The target is the Rus Holliday junction resolvase.

Target sequence: MISISVPLPAKELSPNARVHWRVKARATKSARENAFAAAIVHGKPMWKAASVLCVFTFKDKRSRDRDNLLSSLKAVFDGLADAGVVANDSALTYKPVEITAPDKANPRVVIYIEETK

Starting nanobody, numbered sequentially along the chain: QVQLQESGGGSVQAGGSLTLSCAASGYTRRILARGWFRQAPGKENEGVAAIPIRGAFFTYADSVKGRFTISRDNAKDTVYLRMNSLKPEDTAIYYCASFMRRDSPGPFERYWGQGTQVTVSS

Backbone model:
């Protein structure tokens, strides 16, 4: 099992966001590169199948659309594949997202990745 | 394609500090991230710290968090590892790594430096 921590997804990465494509492209690239860097310290397992559990910690208690949370992490999952955790993101199976109690000091997403067979 | 040269290793007493540097030369435009790895005698290679080529979200192994700081100077194609509060357990060969996008489909290409010895005595 591998765990990584990444920033909460930029609002531009929400599937509901209405932003210029260049703004979204920049946010996508940044998220992908951050996930890549977070993953490479764990080696290069090249798992053929893996499950992910994404655990969100926000700074407040506002209600969030759980379907949109997972979709906002597409670039992060691409970064995991870039890092060699899996061969490509089609190898990933997604568990239901979890949301923790708020943490104003350290809002983040913790992603747990586990080989499956 | 990319050559990496570490420097700054050496011997120090426990509680001491060292700063490692790693200069990249050659074809550096495809670098996505850079990092430091270490291998202690009889142990597996472990990741120490990593930094994306752009942005400020740095990653550290739990064993070095709060003691080590990774930084970069992209104008010089150089990455640094500042190591404070060194412990005997930090004794290892430290390797710089650069992680490169491939031209073809597939995972990254990883390039290693030759390593620099860090020895921390009690």
């Amino acid at each position: 099992m591998i765990s990584i921590s990444v920033p909460l997804p930029a609002k531009e990465l929400s599937p509901n966001a209405r932003v210029h494509w260049r703004v979204k492209a920049r946010a996508t690239k940044s998220a992908r590169e951050n996930a890549f860097a977070a993953a490479i310290v764990h080696g290069k397992p090249m798992w053929k199948a893996a499950s992910v559990l994404c655990v969100f910690t926000f700074k407040d208690k506002r209600s969030r659309d759980r379907d949109n949370l997972l979709s906002s992490l597409k670039a992060v999952f691409d970064g995991l594949a870039d890092a060699g955790v899996v061969a490509n993101d089609s190898a990933l199976t997604y568990k239901p997202v979890e949301i923790t109690a708020p943490d104003k000091a350290n809002p983040r997403v913790v992603i747990y990745i586990e080989e499956t067979k | 394609q990319v050559q990496l040269q570490e420097s700054g290793g050496g011997s120090v007493q426990a509680g001491g500090s060292l700063t490692l540097s790693c200069a990249a030369s050659g074809y550096t435009r495809r670098i996505l991230a850079r990092g430091w790895f270490r291998q202690a005698p009889g142990k597996e290679n472990e990741g120490v710290a990593a930094i994306p080529i752009r942005g400020a979200f740095f990653t550290y192994a739990d064993s070095v968090k709060g003691r080590f700081t990774i930084s970069r100077d992209n104008a010089k194609d150089t990455v640094y590892l500042r190591m404070n509060s060194l412990k005997p357990e930090d004794t290892a060969i430290y390797y710089c790594a650069s992680f490169m996008r491939r031209d073809s489909p597939g995972p990254f290409e990883r390039y290693w430096g030759q390593g620099t010895q860090v020895t921390v005595s009690s």

All structures and all changes in binding described here are computed predictions, and none has been checked by experiment.

The first mutant is F99→Q, in the nanobody's CDR3, where the phenylalanine rests against the target's helical residues F36 and I40. The modelled interface is essentially unchanged, so the starting design remains the running best. Glutamine touches the same residues, which suggests that this position can do without an aromatic ring.

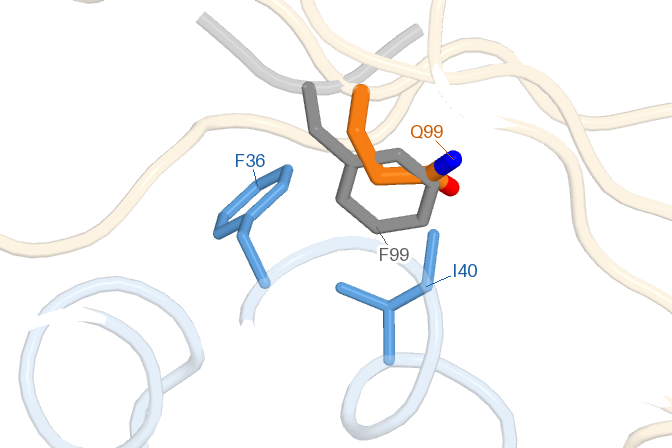
F99→Q beside target F36 and I40, with the old side chain gray, the new one orange and target residues blue. Only one of the repeated predictions is pictured each time, with dashes for its possible hydrogen bonds; some don't hold up in repeat predictions, and the text doesn't count them.

Next comes F57→Q + F108→L. In CDR2, F57 lies along target S5, V6 and P7, while F108 in CDR3 touches target F36, K44, D82 and A83. In silico, the pair performs about as well as the running best and is not kept. Q57 hydrogen-bonds to the target's S5 backbone and touches its N34, whereas L108 retains only F36. A new salt bridge from binder R101 to target D82 may offset the lost packing.

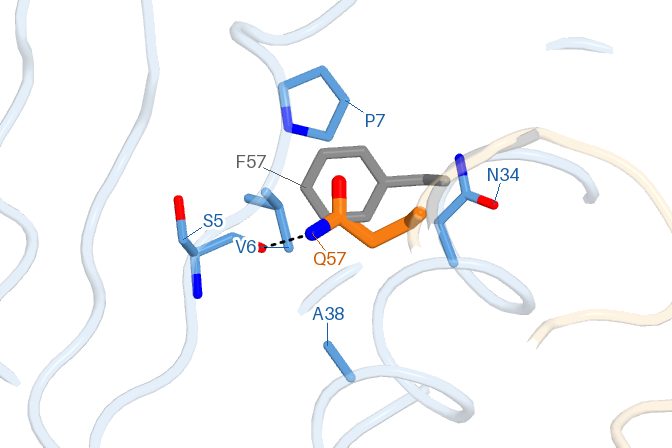
F57→Q with target S5, V6, P7, N34 and A38.

T59→R + F99→L changes a CDR2 threonine that sits against target A38 and V41, along with the phenylalanine facing target F36 and I40. The modelled interface deteriorates sharply, and the mutant is dropped. No reliable binding arrangement emerges, so its contacts cannot be read. A long, charged arginine may fit poorly against small nonpolar residues, but the leucine could also be responsible.

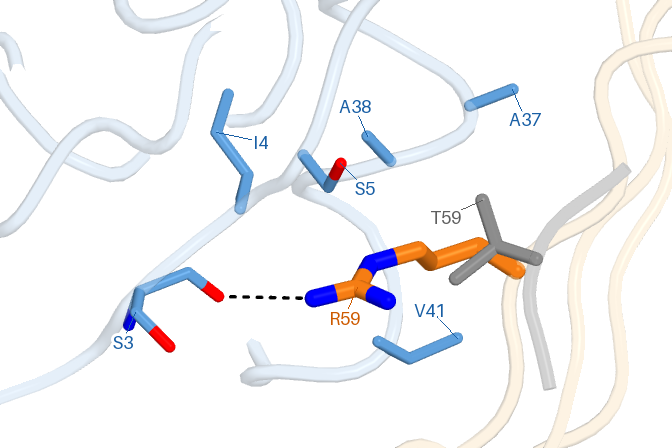
T59→R near target S5, A37, A38 and V41.

P52→N replaces a CDR2 proline that touches target A37. This mutant outperforms the running best in silico and takes its place. The asparagine hydrogen-bonds to target N34, which a proline side chain cannot do, and binder F57 trades its contact with target S5 for A37 and A38. The likely benefit is a polar partner for a polar part of the helix.

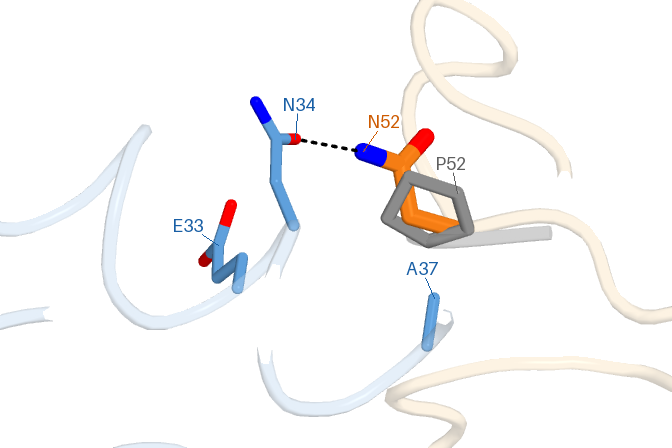
P52→N with target E33, N34 and A37.

On that background comes A56→G + F108→Y. A56 in CDR2 has no lasting contact with the target, while F108 now touches target F36, I40, K44 and A83. The modelled interface improves, and both mutations are carried forward. Tyrosine keeps the same neighbours and glycine gains none, so the contacts do not explain the gain or show which mutation supplies it.

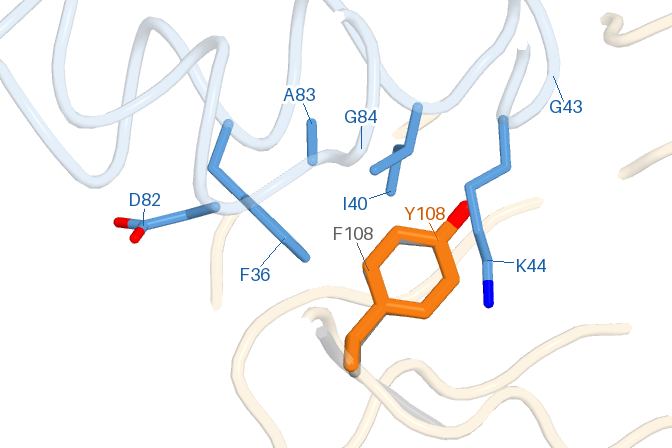
F108→Y among target residues including F36, I40, K44, D82 and A83.

R29→S + A33→V alters CDR1, where R29 makes no consistent contact and A33 touches target F36. The pair becomes the running best, outperforming its parent in silico. S29 also stays clear of the target, but V33 reaches both F36 and A37. In the framework, binder F37 moves from target V41 to I40, and binder G47 forms a backbone hydrogen bond with V41. Valine plausibly fills this nonpolar patch more fully, although neither mutation is tested alone.

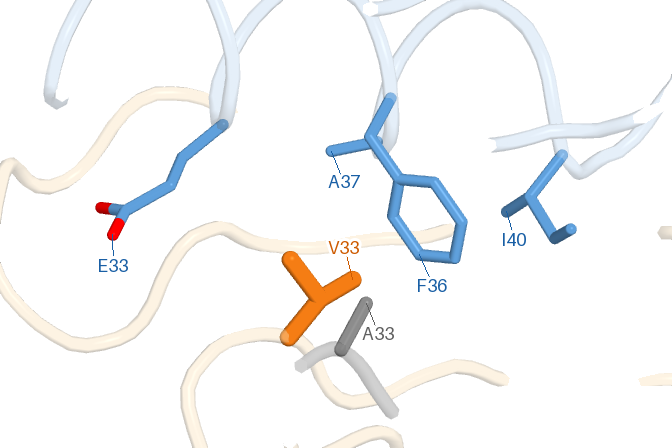
A33→V with target E33, F36, A37 and I40.

G55→T adds a side chain at a CDR2 position that has no stable contact with the target. The modelled interface improves, and the threonine is kept. It touches target S30 and hydrogen-bonds to target N34. Its neighbours gain hydrogen bonds too, binder N52 to target E33 and binder R54 to target S30. A small hydroxyl-bearing residue seems to help the whole loop settle against this polar stretch.

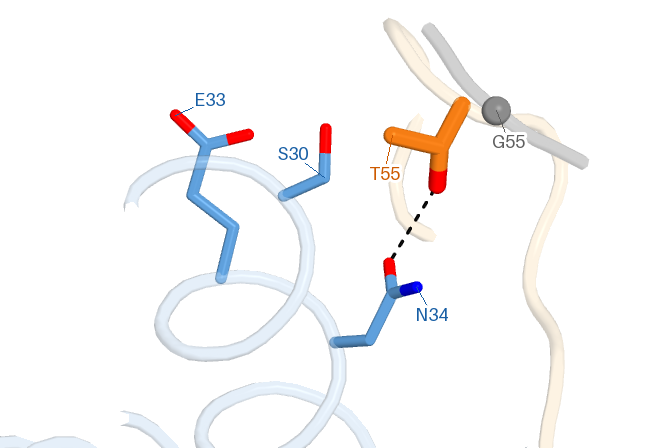
G55→T with target S30, E33 and N34.

R34→M swaps a CDR1 arginine that does not regularly touch the target. The mutant is level with the running best in silico and is set aside. Methionine makes no lasting contact either. Binder R101 loses its salt bridge to target D82 and shifts from near target R32 to near K29, with no apparent net cost.

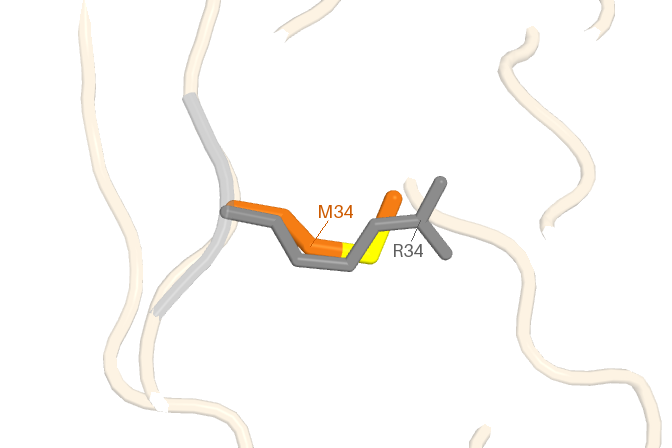
R34→M, with no target residue close enough to be drawn.

In T55→Y + T59→E, the first threonine touches target S30 and hydrogen-bonds to N34, and the second rests on target A38 and V41. This mutant underperforms by a wide margin in silico and is discarded. Y55 keeps S30 but loses the hydrogen bond, E59 keeps only A38, and the backbone bond between binder G47 and target V41 disappears. Both mutants with a charge at binder position 59 fare badly, hinting that it suits this nonpolar spot poorly, though each carries a second mutation.

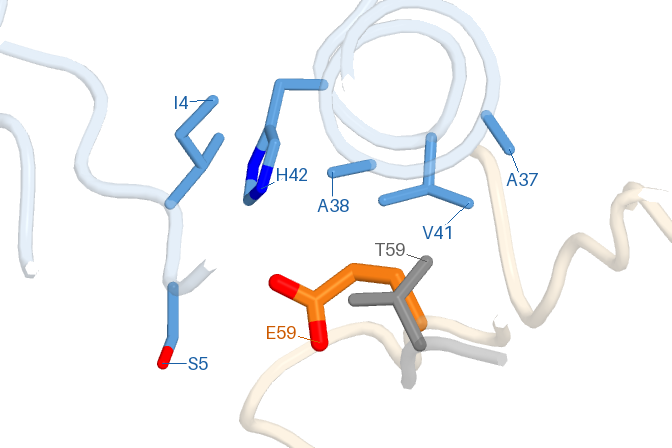
T59→E near target A37, A38, V41 and H42.

I53→L changes a CDR2 residue with no persistent target contact. The modelled interface neither improves nor deteriorates appreciably, and isoleucine stays. Leucine also remains out of contact. Binder R102 gains a salt bridge to target D82 while binder N52 loses its bond to target E33, shifts that may roughly cancel.

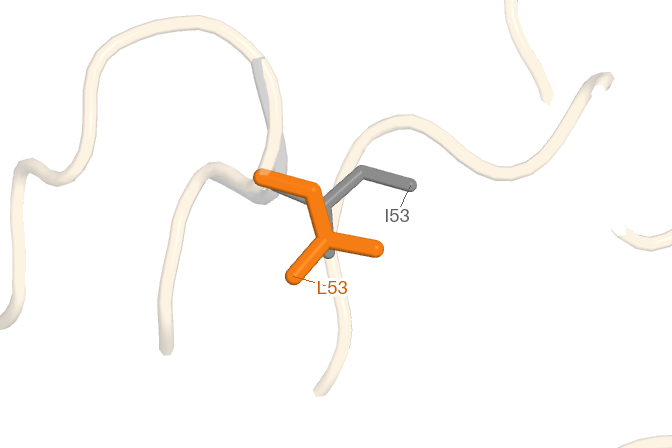
I53→L, with no target residue within drawing range.

F57→L + Y108→A removes a ring from each of CDR2 and CDR3. At this stage F57 touches target P7, N34, A37 and A38, and Y108 touches target F36 and D82. The modelled interface deteriorates greatly, so the running best stands. L57 no longer reaches A37 or A38, while A108 still touches F36 and makes a backbone hydrogen bond with D82. Shrinking both side chains probably leaves too little surface buried, but their separate shares are unknown.

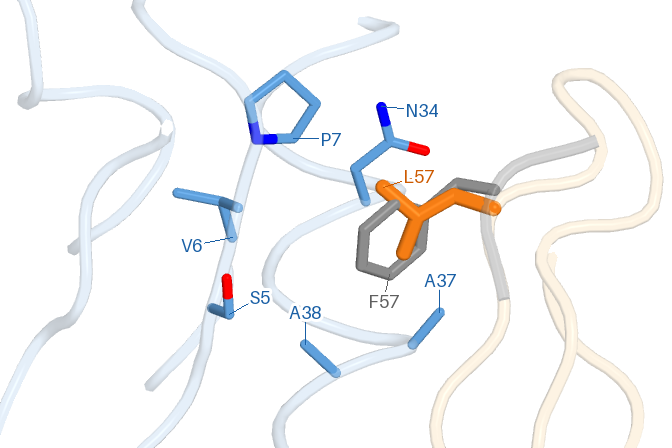
F57→L with target S5, V6, P7, N34, A37 and A38.

F57→W enlarges the ring that lies against target P7, N34, A37 and A38. In silico the result is a tie, and phenylalanine is retained. Tryptophan keeps P7 and N34, gives up A37 and A38, and extends to the target's strand at S5 and V6, hydrogen-bonding to the S5 backbone. It appears to exchange one broad contact surface for another of similar value.

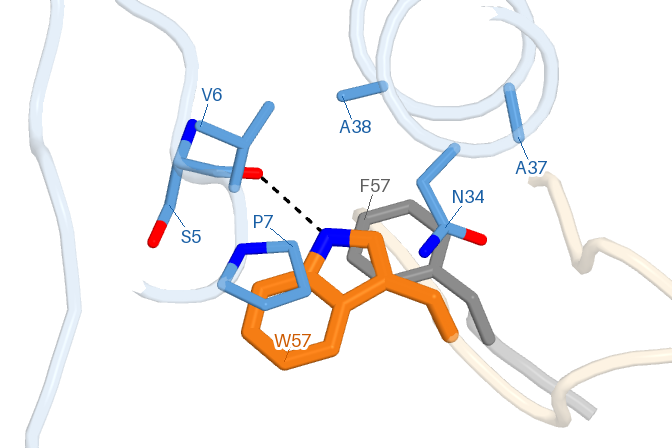
F57→W with target S5, V6, P7, N34, A37 and A38.

R110→D reverses a charge in CDR3. The arginine lies against target K44, which is also positive, and hydrogen-bonds to the backbone of target A83. The modelled interface holds steady, and the mutation is not adopted. The shorter aspartate forms no lasting contact, even with K44. Relief from repulsion may simply balance the loss of the arginine's interactions.

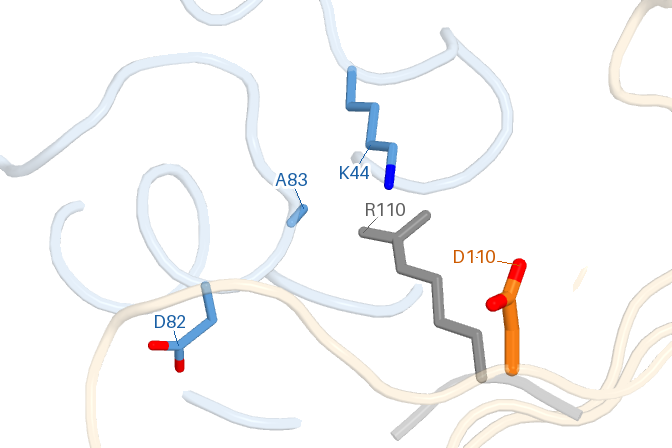
R110→D with target K44, D82 and A83.

N52→G removes the side chain that hydrogen-bonds to target E33 and N34. The mutant underperforms the running best in silico and is rejected. Glycine has no sustained contact with the target. Together with the earlier gain over proline, this suggests that the asparagine's amide is what makes the position useful.

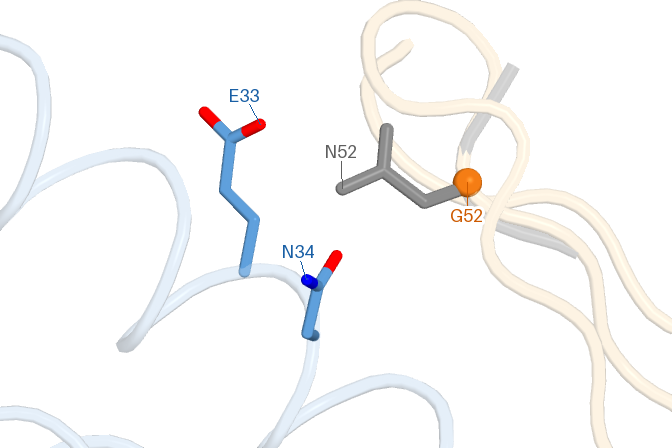
N52→G with target E33 and N34.

F57→Q is now made alone, replacing the ring that touches target P7, N34, A37 and A38. The modelled interface deteriorates, and phenylalanine stays. Glutamine offers only a hydrogen bond to the target's S5 backbone, probably too little to replace the ring's packing. The same mutation was tolerated alongside F108→L in the starting design, so its cost seems to depend on the surrounding sequence.

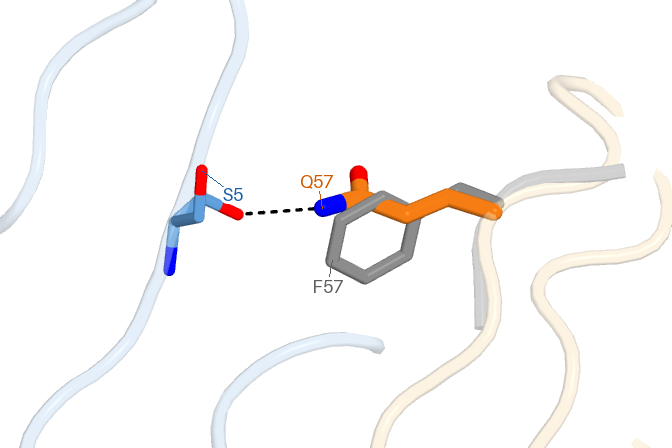
F57→Q near target S5, with the old binder laid onto the new pose.

L32→S + T55→R changes a CDR1 leucine that only grazes target E33, together with the threonine that touches target S30 and bonds to N34. The pair matches the running best in silico and is not taken up. S32 touches E33, and R55 keeps S30 but loses the bond to N34. Binder N52 and R54 also lose their hydrogen bonds to target E33 and S30, respectively. The contacts do not explain why this costs so little, but these bonds are evidently not indispensable in the model.

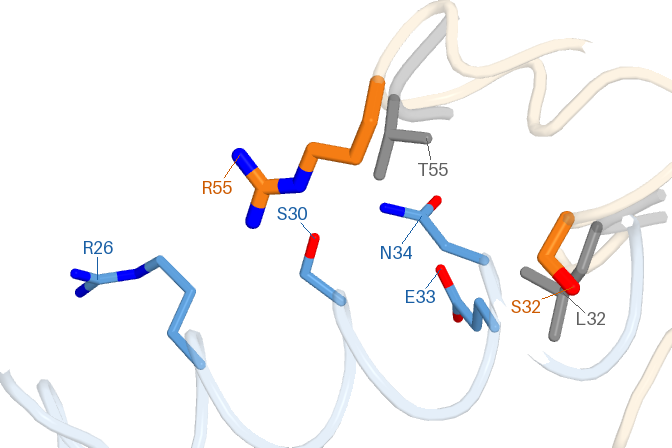
T55→R and L32→S with target R26, S30, E33 and N34.

The best design overall carries R29→S + A33→V + P52→N + G55→T + A56→G + F108→Y. It far outperforms the starting nanobody in silico, and its interface is predicted with confidence.

Final sequence: QVQLQESGGGSVQAGGSLTLSCAASGYTSRILVRGWFRQAPGKENEGVAAINIRTGFFTYADSVKGRFTISRDNAKDTVYLRMNSLKPEDTAIYYCASFMRRDSPGPYERYWGQGTQVTVSS

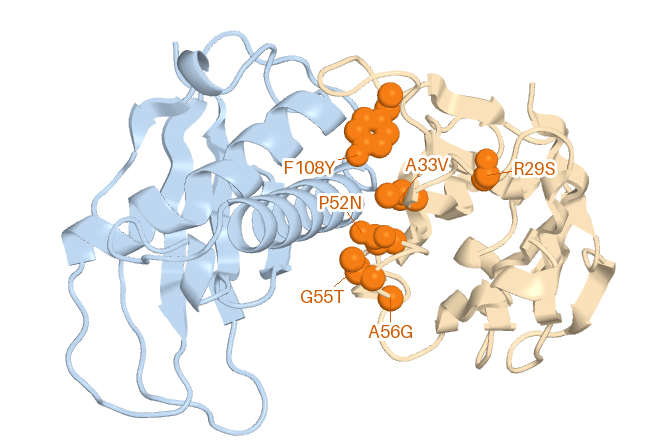
The final complex, with the target pale blue, the binder pale orange and side chains that differ from the start as orange spheres.

The predictions favor a binder that covers the target's helix from about S30 to I40 with matching chemistry. On the polar stretch of target S30, E33 and N34, they favor compact hydrogen-bonding side chains. Asparagine at binder position 52 and threonine at 55 each outperform glycine, although arginine at 55 is tolerated in a double mutant. Binder R54 adds a salt bridge to target E33.

On the nonpolar patch of target F36, A37, A38, I40 and V41, the predictions favor close packing, supplied by binder V33, F37, F57, T59, F99 and Y108. In the final design, position 57 does best with an aromatic ring, either phenylalanine or tryptophan, while 99 accepts glutamine in the starting design. Changes at binder positions 34, 53 and 110 make little predicted difference. The changes to avoid are stripping the side chain from 52, putting glutamine at 57 in the final design, and shrinking 57 and 108 together. A long, charged residue at 59 also looks risky, though that evidence comes only from double mutants.